Antibody Fv variants against a cyclophilin-like domain-containing protein

The target is a cyclophilin-like domain-containing protein from the Terrabacteria group: MKLYINDTLVPVIWEDNASTRSLMEDVSEGDMVISMSRYGGNEQVGSLRKQYRSNDKQMTTHNGDIVLYNSNNLVVFYGSNSWAYTKLGKIDLPEQEVTDLLSNEDVIITIKK

The starting Fv, numbered sequentially along its heavy (H:) and light (L:) chains, is: VH: QVQLQESGPGLVKPSETLSLTCTVSGFSVSDDSWHWVRQAPGKGLEWLGVIFPFGYTKYNTPFTSRLTISVDTSKNQFSLKLSSVTAADTAVYYCAREFNNGLDHWGQGTLVTVSS VL: EIVLTQSPDFQSVTPKEKVTITCRASQSVYYYLHWYQQKPDQSPKLLIKHATSLHSGIPSRFSGSGSGTDFTLTINSLEAEDAATYYCQQDLRKRFTFGQGTKLEIK

Modelled complex:
Amino acid sequence: MKLYINDTLVPVIWEDNASTRSLMEDVSEGDMVISMSRYGGNEQVGSLRKQYRSNDKQMTTHNGDIVLYNSNNLVVFYGSNSWAYTKLGKIDLPEQEVTDLLSNEDVIITIKK
Amino acid sequence: QVQLQESGPGLVKPSETLSLTCTVSGFSVSDDSWHWVRQAPGKGLEWLGVIFPFGYTKYNTPFTSRLTISVDTSKNQFSLKLSSVTAADTAVYYCAREFNNGLDHWGQGTLVTVSS
Amino acid sequence: EIVLTQSPDFQSVTPKEKVTITCRASQSVYYYLHWYQQKPDQSPKLLIKHATSLHSGIPSRFSGSGSGTDFTLTINSLEAEDAATYYCQQDLRKRFTFGQGTKLEIK
């Protein structure tokens, strides 16, 4: 899967789990466009069109972490939080580049095959 | 079921603060996003703003200096304060719930008249 | 700001006819467009979410289509109870705007 923040392709190391496989199936049928919103200074959050299978585990997030929250929200971090999430992947960029991509405006995330 | 009920004074004097409360039943006010929308007599719908879980807010641009939306979790309520009102703020005010995009539950609306 | 322009502003309609209402966005909102019905002296009611998804409890004679900038609400076989004002609404980046409304009246 390829992830775009606005129009910028970013490298992502995806997890291999039931959640990411379900996302891959849906992306095979068409691009997934998620309208994100900055939330609490640490994260971008966007609603998904359906609930996805999840396996929430307590974790502390870091810049670039991509998680599923409450089975129906995509969350991408540019800071830290401790909560129960299902990890989906991580943006493979230095922390400052992740912050520059995510902290300045609400973004559109596009996930493509 | 989720029910929303607006309450507050129906008459407000110019330059004063319009204050409304939405009482939520059937869901926790902490779990969803909550909106205020208004409709001037004979006019269309106008979005005022939203409060997200954990208290983050967004306001429609014309209202950013006058509008405050807040939550009282102990009463399961959220509130609107609109300062420095004029006759142009006369409207029916609705509270509404957002779940997975879209406003799926609305209060009945309350008319607020701004008049001397 | 994303401006939504509905057409027509007003339409006088006959029961059992097919009715089409359009909504045009000033820039792409993808599928982040929703439709509402407001009957006189009532609160708005969600009809269609994400351009095409019929909300729970809404009759199947209502349907939505489109993406990007051009969207359509269709009422197949209008019923008298469908006399109302209809609004489109977008929420891209959680900055909500509404169209100006389309009023349907029964002939």

All structures and effects on binding described here are predicted by computation, not measured.

The first candidate combines H:Tyr56Lys in CDR-H2 with L:Ser53Glu in CDR-L2, replacing residues that graze target Arg38 and Arg49, respectively. It scores below the starting design, which remains the incumbent. No reliable complex is predicted, and the effects of the two substitutions cannot be separated.

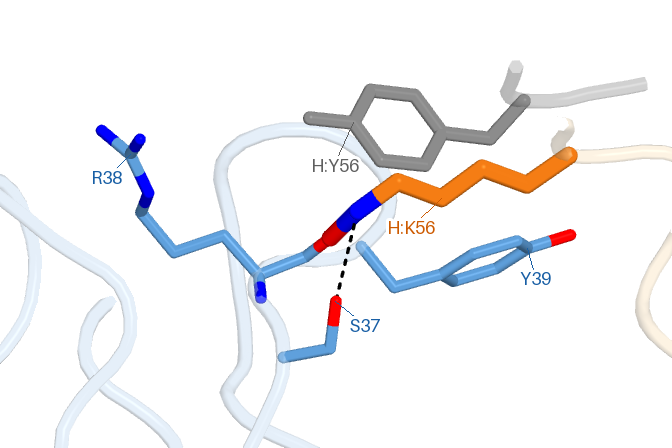
H:Tyr56Lys near target Ser37, Arg38 and Tyr39, with the old side chain gray, the new one orange and target residues blue. Only one of the repeated predictions is pictured each time, with dashes for its possible hydrogen bonds; the text goes by what most predictions agree on, which may be fewer bonds.

The next candidate pairs H:Phe52Arg with L:Tyr31Leu. The CDR-H2 phenylalanine rests on target Tyr39, while the CDR-L1 tyrosine lies against target Val33 and Arg49 and hydrogen-bonds to the Val33 backbone. The pair scores below the incumbent and has no dependable pose. Losing either aromatic ring could be responsible.

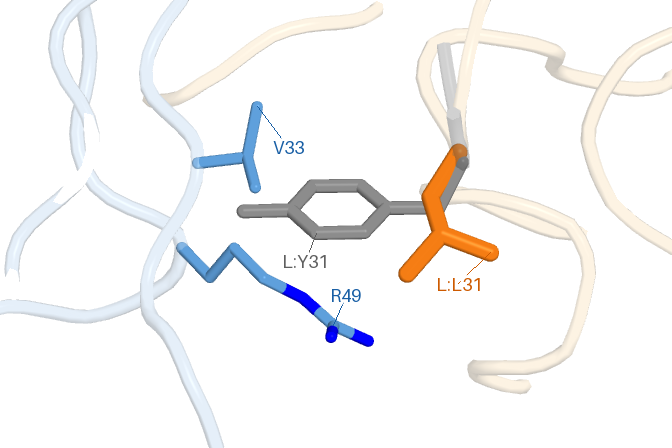
L:Tyr31Leu beside target Val33 and Arg49.

L:Tyr31Arg changes only that tyrosine, the neighbor of target Val33 and Arg49. This candidate also scores below the incumbent. Its placement is uncertain, but arginine probably substitutes poorly for the ring and brings a like charge toward target Arg49.

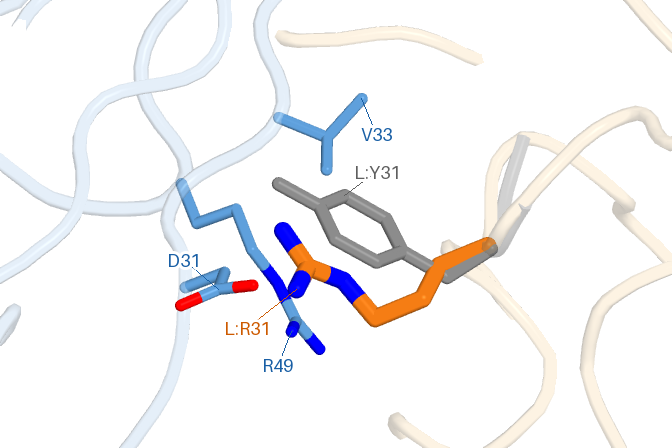
L:Tyr31Arg overlaid on the incumbent's pose, near target Asp31, Val33 and Arg49.

L:Tyr32Asn replaces the adjacent tyrosine, which lies along target strand residues Val33, Ile34 and Ser35 and hydrogen-bonds to the backbones of Val33 and Ser35. The result scores below the incumbent, without a trustworthy pose. A small polar amide may cover the nonpolar part of this strand poorly.

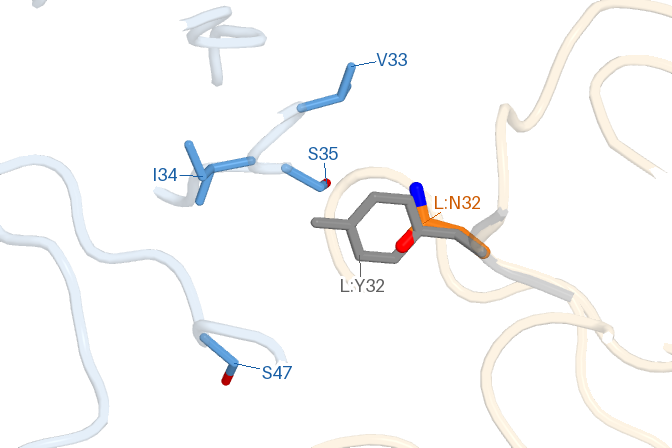
L:Tyr32Asn overlaid on the incumbent's pose, near target Val33, Ile34 and Ser35.

In CDR-L3, L:Leu92His replaces a leucine that leans on target Ile108. It scores below the incumbent. The new contacts are unresolved, though a polar imidazole is plausibly a poorer partner for that aliphatic side chain.

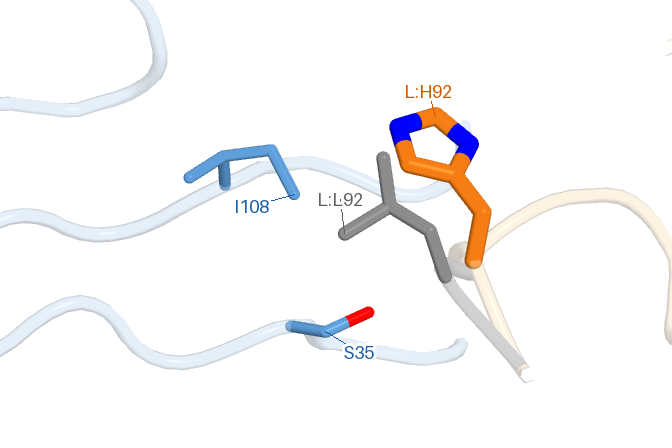
L:Leu92His overlaid on the incumbent's pose, beside target Ser35 and Ile108.

H:Phe99Tyr and H:Asn100Leu come together in CDR-H3, where the phenylalanine brushes target Asn72 and the asparagine hydrogen-bonds to it. The candidate scores above the incumbent, and both substitutions are carried forward. H:Tyr99 lightly contacts target Gln51 and Asn72, while H:Leu100 settles against target Lys50 and Asn72. Target Tyr39 gains a hydrogen bond with the H:Phe54 backbone but loses contact with H:Phe52. Better packing on the target loops may explain the gain, although neither substitution can be credited alone.

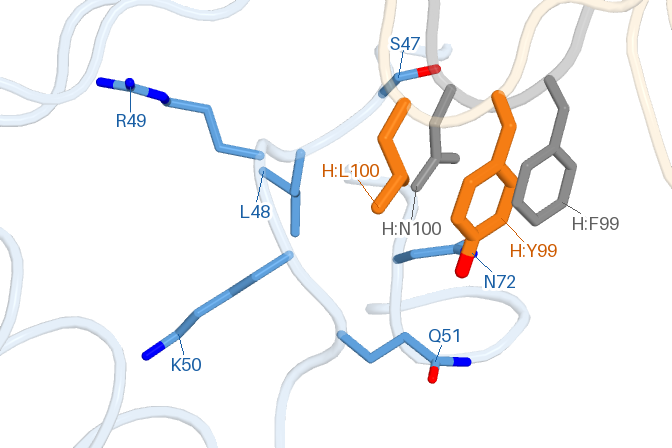
H:Phe99Tyr and H:Asn100Leu near target Lys50, Gln51 and Asn72.

H:Leu100His then exchanges the leucine lying against target Lys50 and Asn72. Histidine scores below the incumbent and gives no well-defined complex. Its flat, polar ring may fit the hydrocarbon stem of the lysine less well.

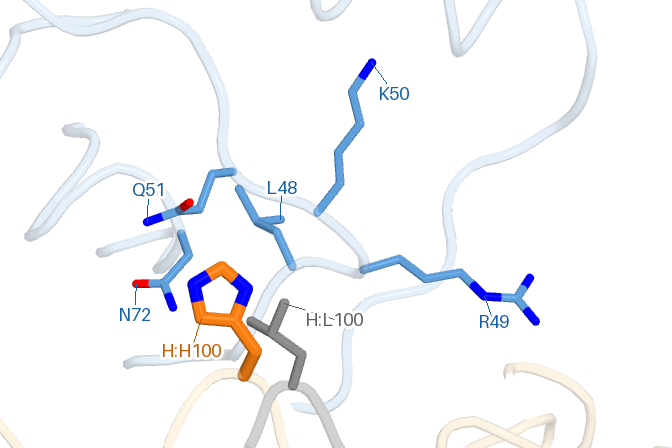
H:Leu100His near target Arg49, Lys50 and Asn72.

L:Ser53Glu returns on its own, at the serine that just reaches target Arg49. It scores above the incumbent and is retained. The glutamate forms a salt bridge with that arginine, the likely source of the gain, and H:Leu100 now contacts the same residue. This suggests that H:Tyr56Lys was the liability in the first candidate, though the background differs.

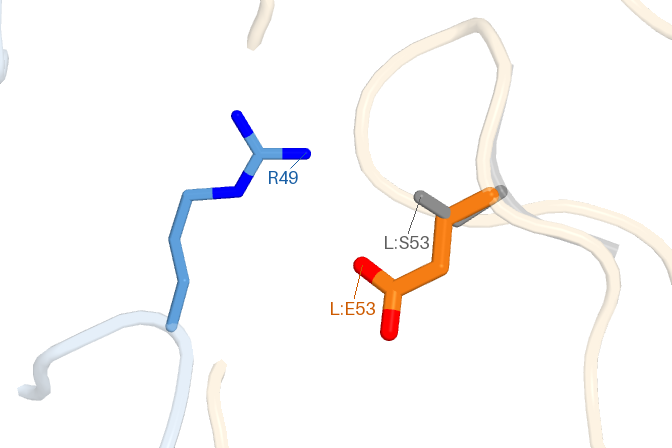
L:Ser53Glu beside target Arg49.

L:Arg93Lys alters a CDR-L3 arginine that touches target Ile108, hydrogen-bonds to the target Asp106 backbone and uses its own backbone to bond with target Ser35. The candidate scores about level with the incumbent, so arginine stays. Lysine keeps the Ser35 and Ile108 interactions and lies against Asp106 without the hydrogen bond. Either long, positive side chain appears adequate.

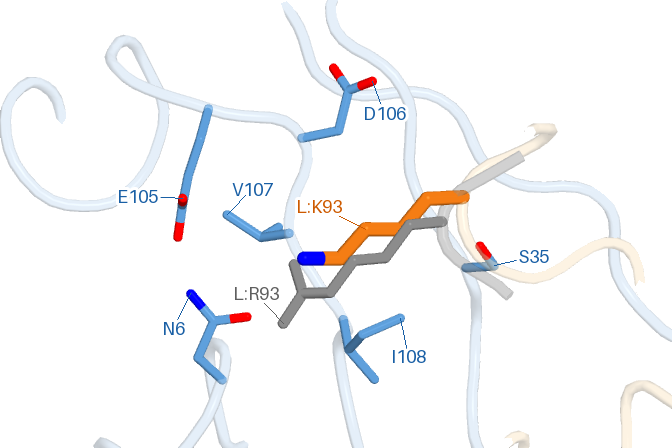
L:Arg93Lys near target Ser35, Asp106 and Ile108.

L:Tyr31Asn shortens the residue that spans target Val33 and Arg49 and bonds to the Val33 backbone. It scores far below the incumbent, with no credible pose. Asparagine can form hydrogen bonds, but presumably lacks the reach and broad surface of tyrosine.

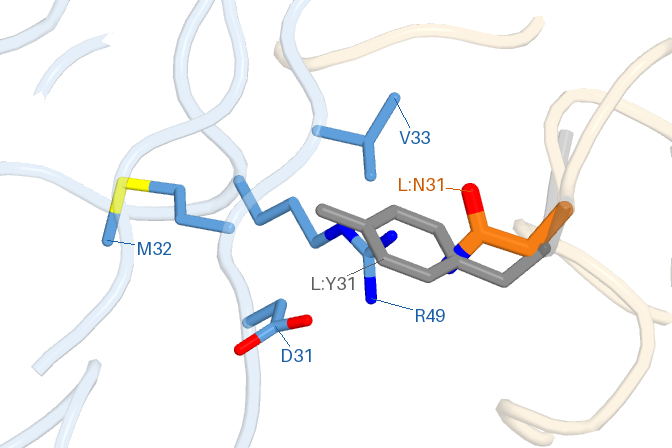
L:Tyr31Asn near target Met32, Val33 and Arg49.

H:Leu100Ile puts an isomer in place of the leucine touching target Arg49, Lys50 and Asn72. Isoleucine scores below the incumbent. It keeps those partners, and H:Tyr99 even gains a hydrogen bond to target Gln51, so the contacts do not explain the decline. Branching nearer the backbone may suit this loop less well.

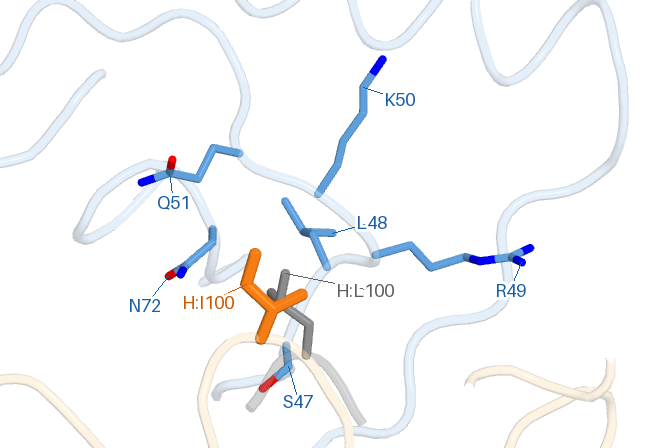
H:Leu100Ile among target Arg49, Lys50, Gln51 and Asn72.

L:Tyr31Pro again replaces the tyrosine that bonds to target Val33 and rests on target Arg49. This candidate scores far below the incumbent and cannot be placed reliably. Proline removes the aromatic ring and hydroxyl, and its constrained backbone may also distort CDR-L1.

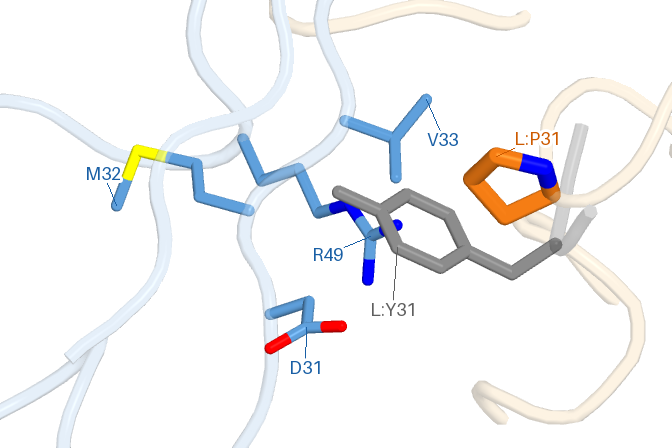
L:Tyr31Pro near target Met32, Val33 and Arg49.

H:Tyr99His changes a residue in only glancing contact with target Gln51 and Asn72. It scores below the incumbent. Histidine makes no persistent contact with the target, which suggests that the smaller ring falls short of these loops.

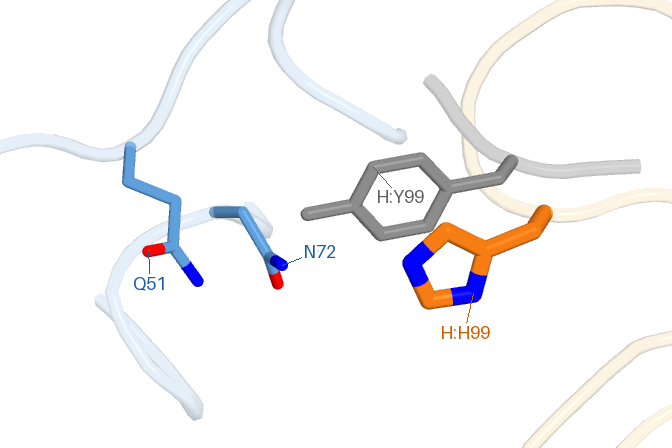
H:Tyr99His near target Gln51 and Asn72.

L:Tyr32Leu replaces the tyrosine that covers target Val33 and Ser35 and hydrogen-bonds to their backbones. Scoring above the incumbent, this candidate takes its place. Leucine retains only the packing against target Val33. Elsewhere, H:Phe52 meets target Ser37, H:Asn101 bonds to the target Ser47 backbone, and the L:Asp91 backbone bonds to target Ser35. Target Arg49 loses its contact with L:Tyr31 and a hydrogen bond with L:His50. Given the result with asparagine, nonpolar contact seems to matter more here than hydrogen bonding, and the compact leucine may let neighboring loops approach the target.

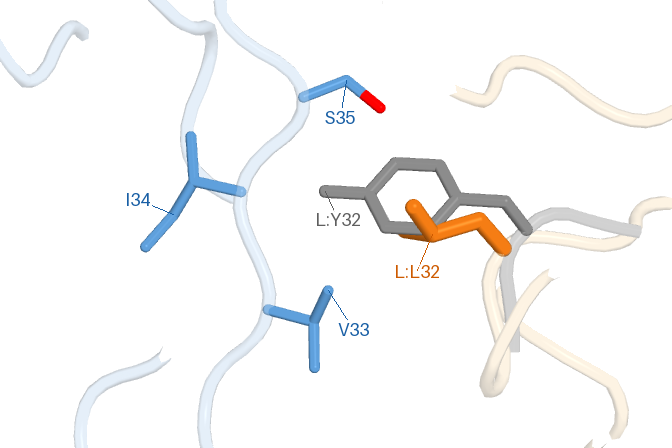
L:Tyr32Leu beside target Val33, Ile34 and Ser35.

H:Leu100Tyr introduces an aromatic ring where leucine meets target Arg49, Lys50 and Asn72. The candidate scores far below the incumbent, and its binding geometry is uncertain. Tyrosine is probably too bulky for a site that also prefers leucine to histidine and isoleucine.

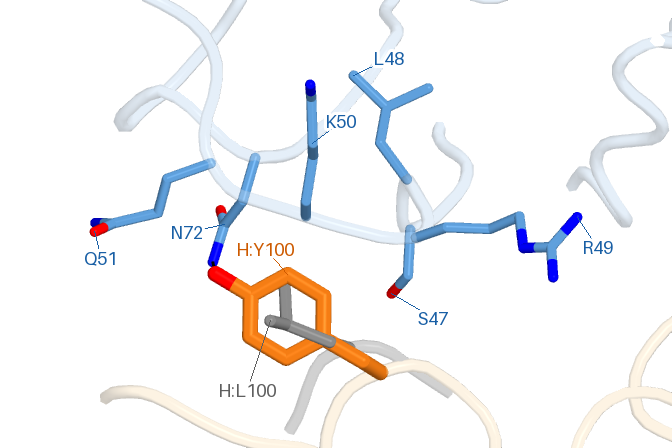
H:Leu100Tyr near target Arg49, Lys50 and Asn72.

L:Asp91Asn neutralizes a CDR-L3 residue whose backbone hydrogen-bonds to target Ser35. It scores far above the incumbent and is kept. That bond persists, and the contacts change on the heavy chain instead. The H:Asp31 backbone bonds to target Asn70, H:Phe52 regains target Tyr39, and H:Phe54 reaches target Trp83. Hydrogen bonds from H:Phe54 to target Tyr39 and from H:Asn101 to target Ser47 disappear. The local contact does not explain so large a gain. One possibility is that a neutral amide costs less to bury than a carboxylate, allowing the Fv to seat more favorably.

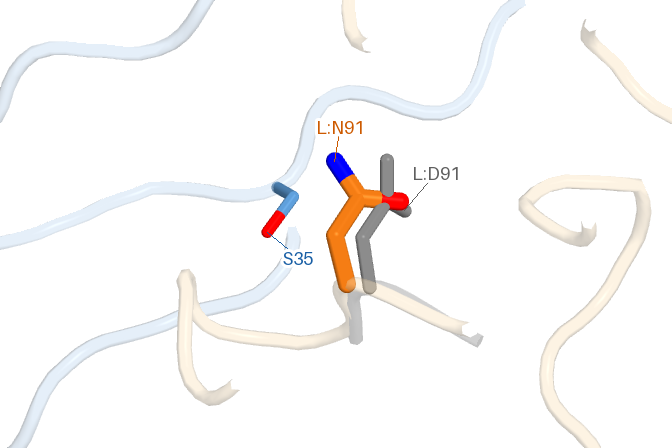
L:Asp91Asn beside target Ser35.

H:Phe54Trp enlarges the CDR-H2 ring nestled among target Tyr39, Tyr69 and Trp83. Tryptophan scores below the incumbent. It touches target Tyr39 and Val45 and bonds to Tyr39 through its backbone, but leaves Tyr69 and Trp83. H:Phe52 also loses target Tyr39, and H:Tyr56 loses target Gly40. The larger ring likely fits the aromatic cluster poorly and displaces its neighbors.

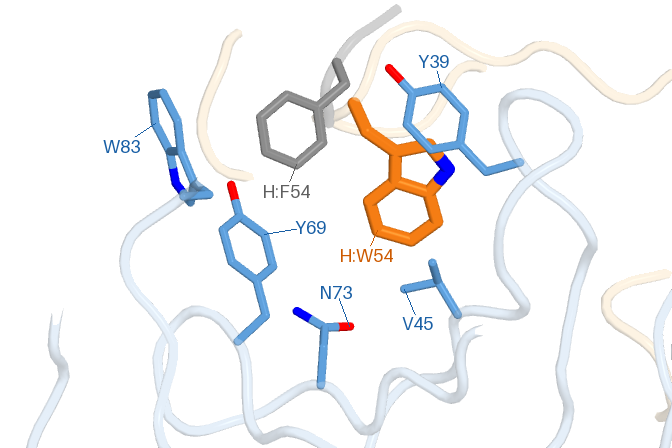
H:Phe54Trp among target Tyr39, Val45, Tyr69 and Trp83.

The best design overall carries H:Phe99Tyr, H:Asn100Leu, L:Tyr32Leu, L:Ser53Glu and L:Asp91Asn. It scores far above the start and has a confidently predicted interface. Its sequence is: VH: QVQLQESGPGLVKPSETLSLTCTVSGFSVSDDSWHWVRQAPGKGLEWLGVIFPFGYTKYNTPFTSRLTISVDTSKNQFSLKLSSVTAADTAVYYCAREYLNGLDHWGQGTLVTVSS VL: EIVLTQSPDFQSVTPKEKVTITCRASQSVYYLLHWYQQKPDQSPKLLIKHATELHSGIPSRFSGSGSGTDFTLTINSLEAEDAATYYCQQNLRKRFTFGQGTKLEIK

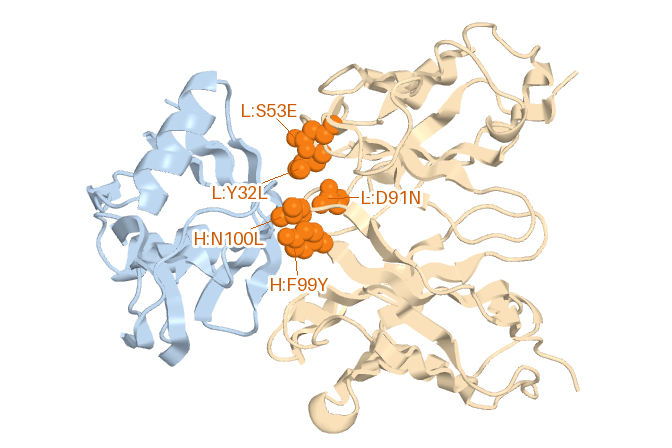
The whole final complex, with the target pale blue, the binder pale orange and side chains that differ from the start as orange spheres.

The predictions favor a binder that covers the target strand around Val33 and Ser35 with its light chain. This calls for the ring and hydroxyl of L:Tyr31, a compact nonpolar residue such as L:Leu32, and neutral L:Asn91 in place of an acid. Nearby, L:Tyr30 and L:Leu92 cover target Ile108, and either arginine or lysine serves at L:93, beside target Asp106. The target loop from Arg49 to Gln51 is best matched by the negative charge of L:Glu53, the aliphatic shape of H:Leu100 and the reach of H:Tyr99. The aromatic patch of target Tyr39, Tyr69 and Trp83 favors H:Phe54, flanked by H:Phe52 and H:Tyr56, while H:Lys58, which is never varied, forms a salt bridge with target Asp106.

The predictions disfavor replacing L:Tyr31, and they count against asparagine at L:32, histidine at L:92 or H:99, rings or isoleucine at H:100, and tryptophan at H:54. Across these candidates, side-chain fit and suitable charge appear to matter more for predicted binding than added hydrogen bonds.